Shaping a nanobody against Immunity protein 50

The starting design is a 120-residue nanobody that sits against Immunity protein 50, from Actinomycetes, using all three of its binding loops (CDR1 to CDR3) and part of its framework. Residues are numbered sequentially along each chain, not by an antibody scheme.

Target sequence: MTKNYPEFPDLTDVYLEDSYVLGISETPGTVVFSLDLVLTPGHPRYQTPPPDEQYCYAKAELVFAEVTGVRWPRRSDLTFTDATGEVDLGNIDTMVYRNDHYELTGDWGEVHIYTTQPPRLTFG

Starting design: DVQLVESGGGLVQPGGSLRLSCAASGFISLLRTMGWFRQAPGKEREFIGSINVVSGRPFYAVSEKGRFTISRDNSKNTLYLQMNSLRPEDTAVYYCAALAPRRRGPGRYWGQGTLVTVSS

Computed backbone of the complex, before any changes:
């Protein structure tokens, strides 16, 4: 069974494609993406952006728990700097769930995260 | 360099529909996100929504309950804005943009704009 990321309850009202990855950490049983996360208007935390901005961003962690395996078919150390001087690793271009693992891609690479737990967002 | 040219604006009655187009040319292979803005007389420019050119997924900033639809034809490098159930408050100059989603302030590529007038 393949699920696209908006089918997960925590990710229904976000827009990962234009969100920015600030860091990726792995600890035993856990993978965490630190994000500057784009919220859509349906999200409970949504606020109208300032006049010169298009998106409502929120700092968040995308957490994968009870992880039994992590594979990196490719990985990059590239970083990017936006017009304000802030640094990021790029976006989350795709995120899908395939049977027993998540597949995420972006400028930082491709990671396969093996777990049966749904992804969770925590806001900081 | 990227050139964006909007078309399809005009006069329409309240309740009517209009489809705007934005043709992109030049160095378009590096575009990540395209979007629509509008600016009504005496108001600040308002973001309407965008579409990611890789995923094809749209984002809508304006909570107009499906009145506006953003789409893109990859074969023609053309962005569309379908506007339905138009109201006088939708009167504005509509701009196509190639977006840098995390940028603050100006720095996007812009079209010249196309005027939409909804007369009551």
């Amino acid at each position: 069974m393949t699920k696209n990321y908006p089918e997960f309850p925590d990710l229904t009202d976000v827009y990962l494609e234009d969100s920015y990855v600030l860091g990726i950490s792995e600890t035993p049983g856990t993978v965490v993406f630190s994000l500057d996360l784009v919220l859509t208007p349906g999200h409970p935390r949504y606020q109208t952006p300032p006049p010169d901005e298009q998106y409502c961003y929120a700092k968040a962690e995308l957490v994968f728990a009870e992880v039994t395996g992590v594979r990196w078919p490719r990985r990059s150390d590239l970083t990017f700097t936006d017009a304000t001087g802030e640094v990021d690793l790029g976006n989350i271009d795709t995120m899908v769930y395939r049977n027993d693992h998540y597949e995420l891609t972006g400028d930082w690479g491709e990671v396969h995260i093996y777990t049966t737990q749904p992804p969770r967002l925590t806001f900081g | 360099d990227v050139q964006l040219v909007e078309s399809g604006g005009g006069l329409v009655q309240p309740g009517g529909s209009l489809r705007l187009s934005c043709a992109a040319s030049g160095f378009i292979s590096l575009l990540r996100t395209m979007g629509w803005f509008r600016q009504a007389p005496g108001k600040e420019r308002e973001f309407i929504g965008s579409i990611n050119v890789v995923s094809g997924r749209p984002f809508y900033a304006v909570s107009e309950k499906g009145r506006f639809t953003i789409s893109r034809d990859n074969s023609k490098n053309t962005l569309y804005l379908q506007m339905n159930s138009l109201r006088p408050e939708d009167t504005a100059v509509y701009y196509c943009a190639a977006l840098a989603p995390r940028r603050r302030g100006p720095g996007r590529y812009w079209g010249q704009g196309t005027l939409v007038t909804v007369s009551s």

The site is mostly loops, rich in acidic residues and tyrosines. In CDR1, Arg32 and Thr33 meet target Asp18, while CDR2 lies along target Tyr15 and Glu17. Binder Phe47 and Phe59 rest against target Tyr55, and Arg102 of CDR3 reaches into a cluster of target carboxylates. All structures and outcomes here are computed rather than measured, so every statement about binding is a prediction from a modelled interface.

Problem: What does R32N/T33K/R57Y do to the starting design?

Solution: The predicted effect is strongly negative. Binder Arg32 originally forms salt bridges with target Asp18 and Asp93, binder Thr33 hydrogen-bonds to that same Asp18, and binder Arg57 pairs with target Glu17. The candidate cannot be placed reliably on the target. Removing arginines from an acidic surface is a plausible cause, though no single swap can be blamed.

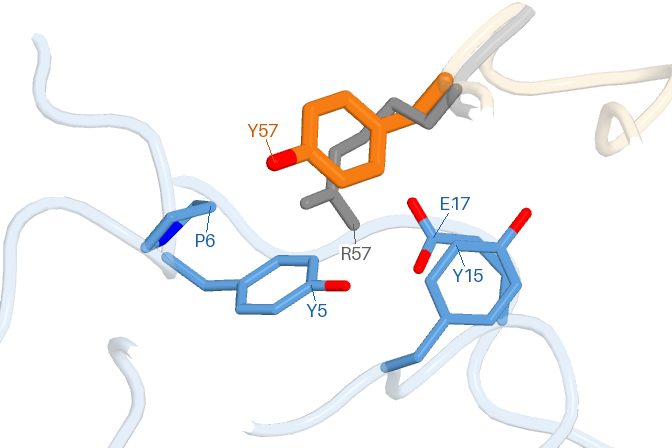
R57Y is shown with the old side chain in gray, the new one in orange, and target Tyr5, Tyr15 and Glu17 in blue. Throughout, dashed lines are the polar contacts of just the one model drawn; the text counts only contacts that most of the models share.

Problem: How does V54I/R102H compare with the start?

Solution: Its predicted effect is positive, and this candidate becomes the working design. In CDR2, Val54 has no steady partner, whereas the larger Ile54 reaches target Asp93. Binder Arg102 gives up salt bridges to target Asp36, Asp82, Glu86 and Asp88, and its replacement only grazes target Tyr20. The added packing may help, but the contacts do not explain why losing those salt bridges is tolerated.

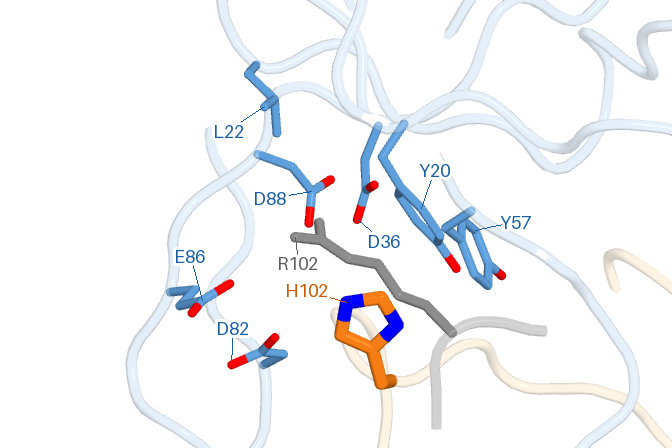
R102H appears with target Tyr20, Asp36, Asp82, Glu86 and Asp88.

Problem: What follows from R57L alone?

Solution: The predicted effect is sharply negative. Binder Arg57 lies against target Tyr5 and Tyr15, hydrogen-bonds to Tyr5 and, through its backbone, to Tyr15, and forms a salt bridge with target Glu17. With leucine, no dependable pose emerges. This site probably needs arginine's reach and charged tip, which a short hydrocarbon cannot supply.

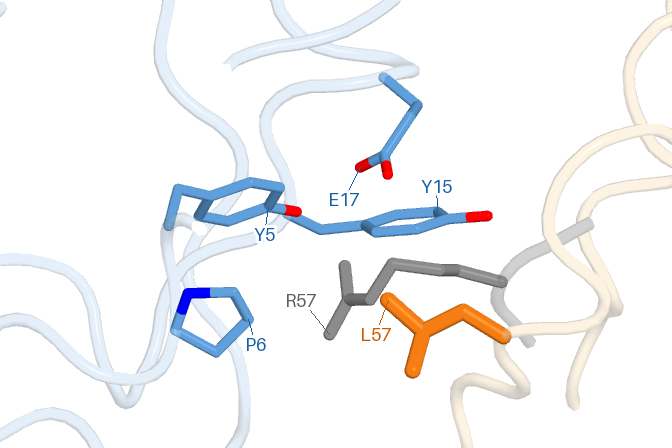
R57L is drawn beside target Tyr5, Pro6, Tyr15 and Glu17.

Problem: How does the working design respond to S55T in CDR2?

Solution: This swap has a negative predicted effect. Binder Ser55 fits against target Glu17 and hydrogen-bonds to it, while threonine only brushes target Glu17, Asp93 and Thr94. Its extra methyl group may keep the hydroxyl from lining up. A new salt bridge from binder Arg103 to target Asp82 evidently does not compensate.

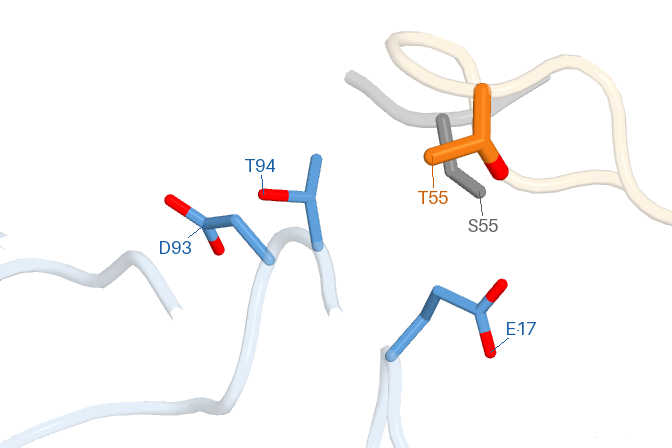
S55T is shown with target Glu17, Asp93 and Thr94.

Problem: What happens with T33A/R104S?

Solution: The predicted effect is heavily negative, and the candidate has no trustworthy placement. Alanine lacks the hydroxyl that binder Thr33 offers target Asp18, and serine is far shorter than binder Arg104, which leans on target Tyr20. Either loss could matter.

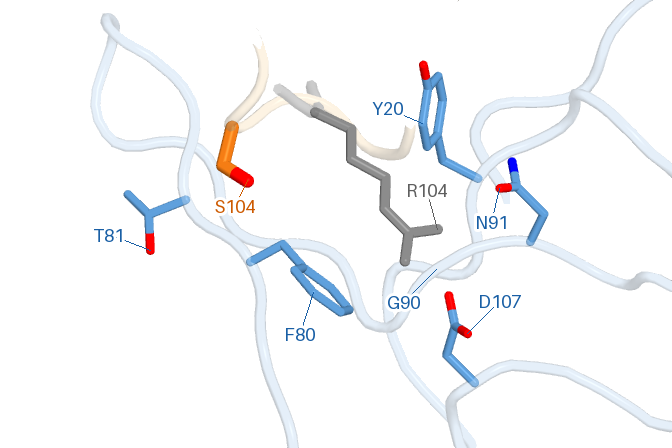
R104S is seen with target residues including Tyr20, Phe80 and Asn91.

Problem: How does P58I/L99K/R103L fare?

Solution: Here the predicted effect is strongly negative. In the working design, Pro58 skims target Tyr15, Leu99 rests on target Gln54, and Arg103 lies against target Asp82. Leucine may suit that acidic neighbour poorly, but the candidate's pose is too uncertain to show new contacts or separate the swaps.

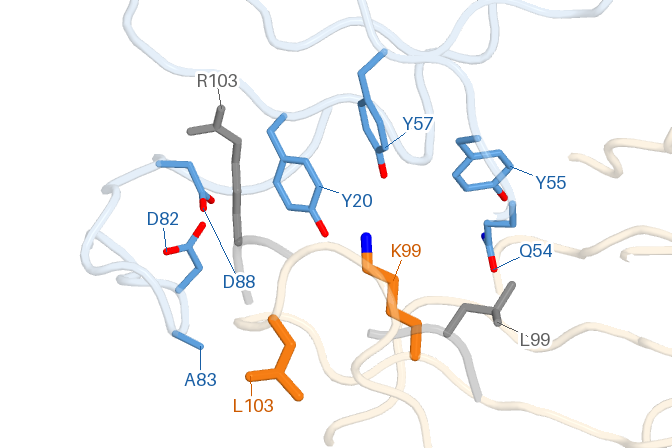
R103L/L99K is laid onto the earlier design's pose, near target Gln54, Tyr55 and Asp82.

Problem: What comes of T33S/P58T/L99K?

Solution: The result is a large negative predicted effect. Binder Ser33 loses threonine's hydrogen bond to target Asp18, and binder Thr58, like the proline, hardly meets target Tyr15. Binder Lys99 trades packing against target Gln54 for a hydrogen bond to target Tyr20. Elsewhere, binder Phe47 leaves target Tyr55, while binder Phe37 and Asn52 gain contacts. The interface seems to shift, with no clear single cause.

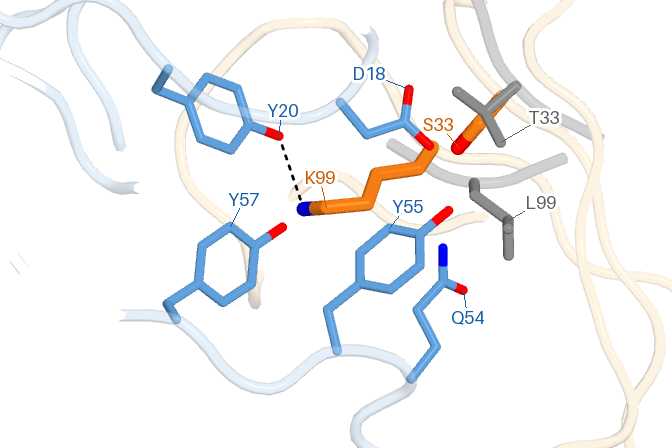
L99K/T33S appears among target Asp18, Tyr20, Gln54 and Tyr55.

Problem: What does R32Y/L99H/R108E do?

Solution: Its predicted effect is severely negative, with no reliable pose. Tyrosine cannot reproduce the salt bridge from binder Arg32 to target Asp93. The other swaps alter binder Leu99, which sits against target Gln54, and binder Arg108, which lightly touches target Asp52 and Gln54. Lost charge pairing at position 32 is a reasonable suspect, but it is not isolated.

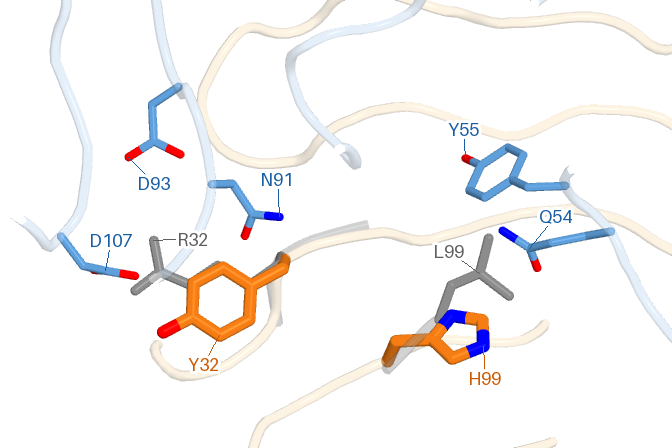
R32Y/L99H is overlaid on the earlier design's pose, with target Gln54, Asn91, Asp93 and Asp107.

Problem: What is the effect of R57F?

Solution: The predicted effect is negative. Binder Phe57 keeps the backbone hydrogen bond to target Tyr15, which needs no particular side chain, but loses arginine's packing and its bonds to target Tyr5 and Glu17. Together with the leucine result, this suggests that hydrophobic bulk cannot replace arginine's polar interactions.

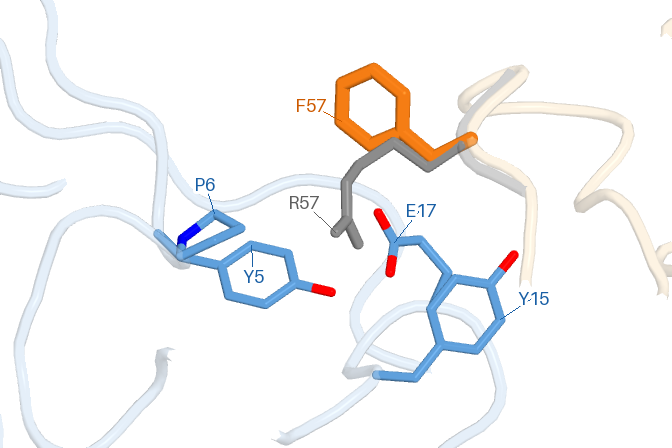
R57F is drawn with target Tyr5, Pro6, Tyr15 and Glu17.

Problem: How does T33F/R103Y/R104H turn out?

Solution: The predicted effect is strongly negative, and the candidate finds no convincing position. Rings replace binder Thr33, Arg103 and Arg104, which contact target Asp18, Asp82 and Tyr20, respectively. Phenylalanine cannot keep threonine's hydrogen bond, and CDR3 loses positive charge beside an acidic patch. Both changes may contribute.

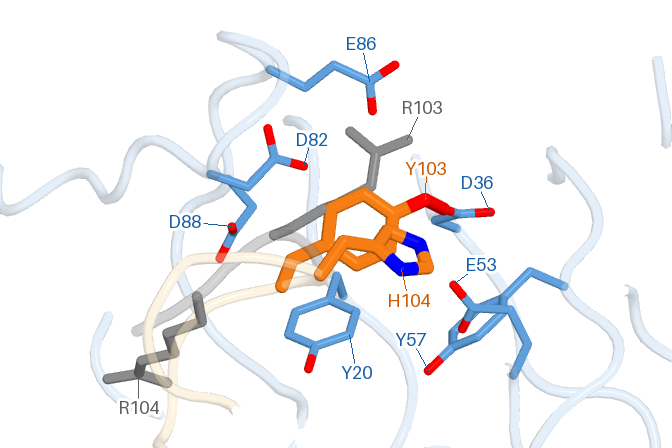
R103Y/R104H is shown near target Tyr20, Asp36, Asp82 and Glu86.

Problem: What happens with T33S/L99R/G107F?

Solution: The predicted effect is positive, and all three swaps join the working design. Where binder Leu99 touched target Gln54, arginine lies against target Tyr55 and hydrogen-bonds to target Tyr57. Binder Phe107 covers target Gln54, where glycine made no steady contact, and framework Phe37 joins it, while framework Glu44 leaves target Pro51.

Binder Ser33 only brushes target Asp18. T33S also appears in an earlier, strongly negative candidate, so the CDR3 swaps are the likelier source of the gain, although neither is tested alone.

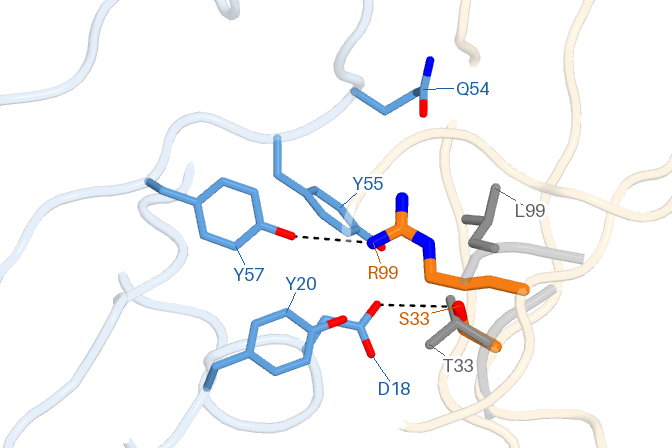
L99R/T33S is seen with target Asp18, Gln54, Tyr55 and Tyr57.

Problem: How does R99Y/R104M/F107N change matters?

Solution: The predicted effect is markedly negative, a large drop. Binder Tyr99 hydrogen-bonds to target Tyr20 in place of arginine's contacts. Binder Met104 has no steady partner, where arginine formed salt bridges with target Asp36, Asp82 and Glu86, and binder Asn107 loses the packing against target Gln54. Binder His102 and Arg103 also lose contacts. New framework contacts with target Pro51 and Asp52 apparently cannot offset the loosening of CDR3.

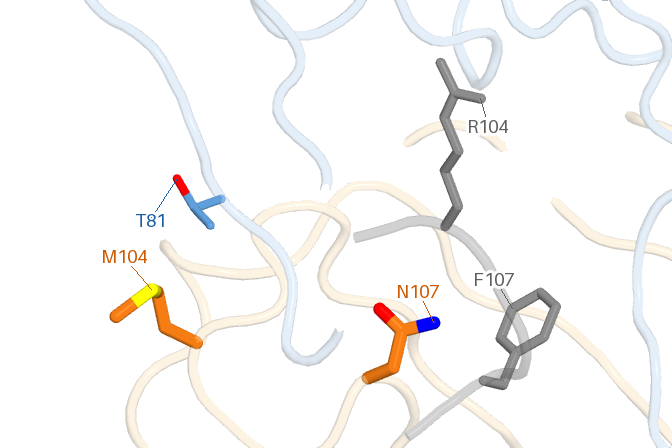
R104M/F107N is shown with target Thr81, the old binder laid onto the new pose.

Problem: What does P58T do by itself?

Solution: On its own, it has a negative predicted effect. Either side chain only skims target Tyr15, so local contacts do not explain the result. Farther away, binder Arg99 leaves target Tyr55 and gains a hydrogen bond to target Tyr20. Proline's rigidity may help position its neighbours, binder Arg57 and Phe59.

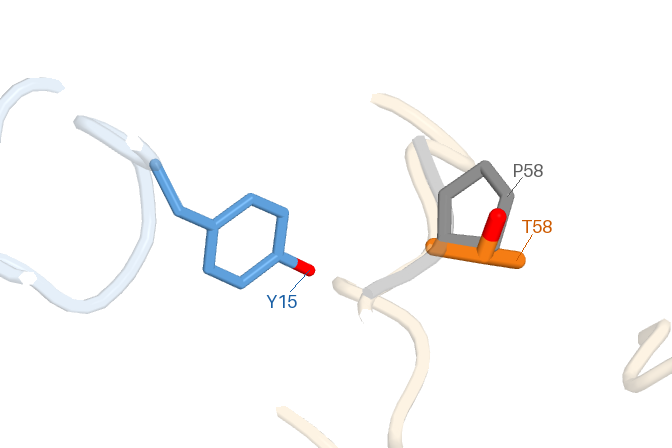
P58T appears beside target Tyr15.

Problem: What about P58I/H102Y?

Solution: This pair's predicted effect is negative. Binder Ile58 still makes only glancing contact with target Tyr15. In the working design, His102 now rests against target Phe80 and Asp107 and hydrogen-bonds to the latter, whereas tyrosine keeps only the Phe80 contact. Binder Arg32 also loses target Asn91, and binder Arg99 loses target Tyr55. The missing proline, the missing histidine or both could be responsible.

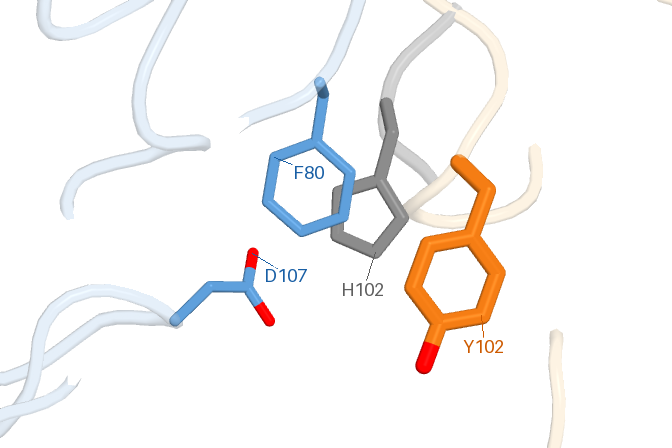
H102Y is drawn with target Phe80 and Asp107.

Problem: How does S33R/R99E fare?

Solution: The predicted effect is about neutral, and the working design stays as it is. Binder Arg33 forms a salt bridge with target Asp18, which serine only brushed. Binder Glu99 loses arginine's contacts with target Tyr55 and Tyr57, and binder Arg32 parts from target Asn91. The gain and the losses may roughly cancel.

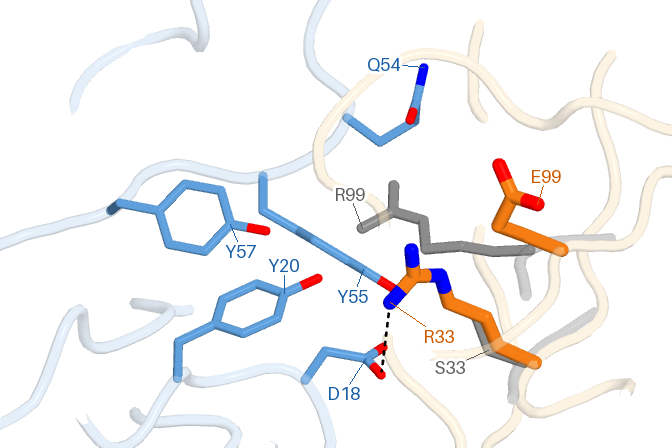
S33R/R99E is shown among target Asp18, Tyr20, Tyr55 and Tyr57.

Problem: What follows from R108D?

Solution: The predicted effect is positive, and the swap is carried forward. Neither arginine nor aspartate at binder position 108 makes a steady target contact, so the benefit is presumably indirect. Binder Arg99 gains hydrogen bonds to target Tyr20 and Asn91 while leaving target Tyr55, and binder Arg32 releases that Asn91. Reversing a charge in the arginine-rich CDR3 may let the loop settle differently.

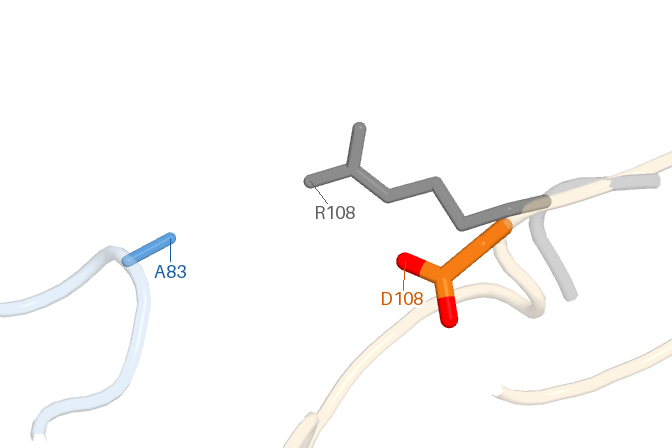
R108D is seen with target Ala83.

Problem: What does L30S/P101R do?

Solution: Its predicted effect is essentially neutral, so neither swap is kept. Binder position 30 has no steady target contact either way. Unlike proline, binder Arg101 forms salt bridges with target Asp93 and Asp107, but hydrogen bonds disappear between binder Ser33 and target Asp18 and between binder Arg99 and target Asn91. The new charge pairs seem to come at the expense of existing bonds.

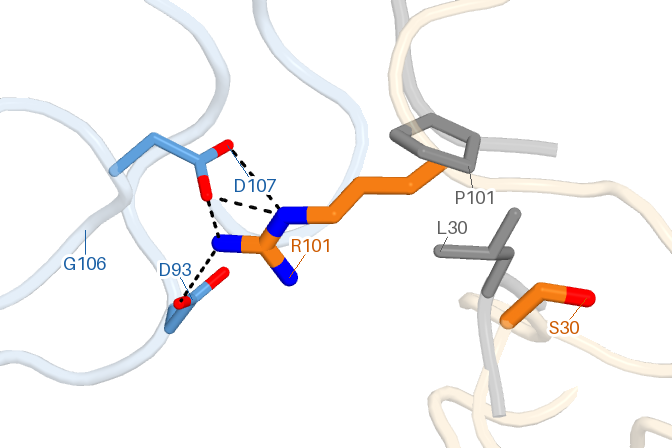
P101R/L30S appears with target Asp93, Gly106 and Asp107.

The best design overall carries T33S/V54I/L99R/R102H/G107F/R108D. Relative to the start, the predicted effect is strongly positive, and the interface is modelled with confidence.

Final design: DVQLVESGGGLVQPGGSLRLSCAASGFISLLRSMGWFRQAPGKEREFIGSINVISGRPFYAVSEKGRFTISRDNSKNTLYLQMNSLRPEDTAVYYCAARAPHRRGPFDYWGQGTLVTVSS

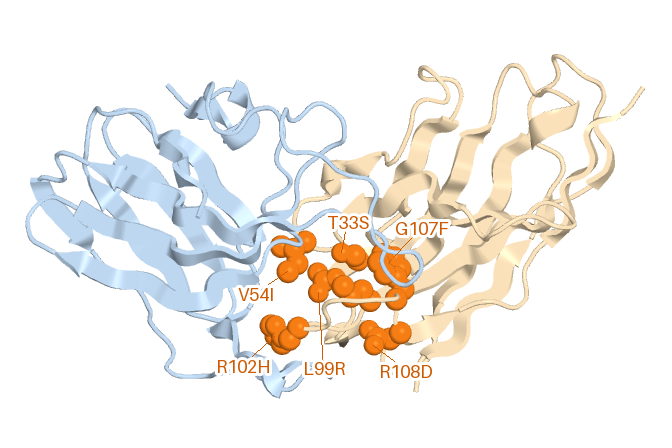
The whole final complex is shown with the target in pale blue, the binder in pale orange, and side chains that differ from the start as orange spheres.

The predictions favor a binder that meets this target's carboxylates with well-placed arginines and small polar groups. The clearest case is binder Arg57, set among target Tyr5, Tyr15 and Glu17, with serine preferred over threonine at binder position 55 and proline kept at 58. In the final model, binder Arg32, Arg99 and Arg104 pair with target Asp107, Asp18 and Asp36, respectively, and binder Ser33 hydrogen-bonds to that Asp18. Their swaps all come in groups, so their individual worth is less certain.

The favored design also has aromatic packing, with binder Phe37, Phe47 and Phe107 around target Gln54, and binder Phe59 spanning target Tyr15, Val38, Thr40, Pro41 and Tyr55. Binder Ile54 and His102 are favored as a pair, and aspartate is preferred to arginine at binder position 108. The predictions argue against hydrophobic replacements for binder Arg57, against stripping several CDR3 contacts at once, and against assuming that every added salt bridge improves a binder for an acidic target.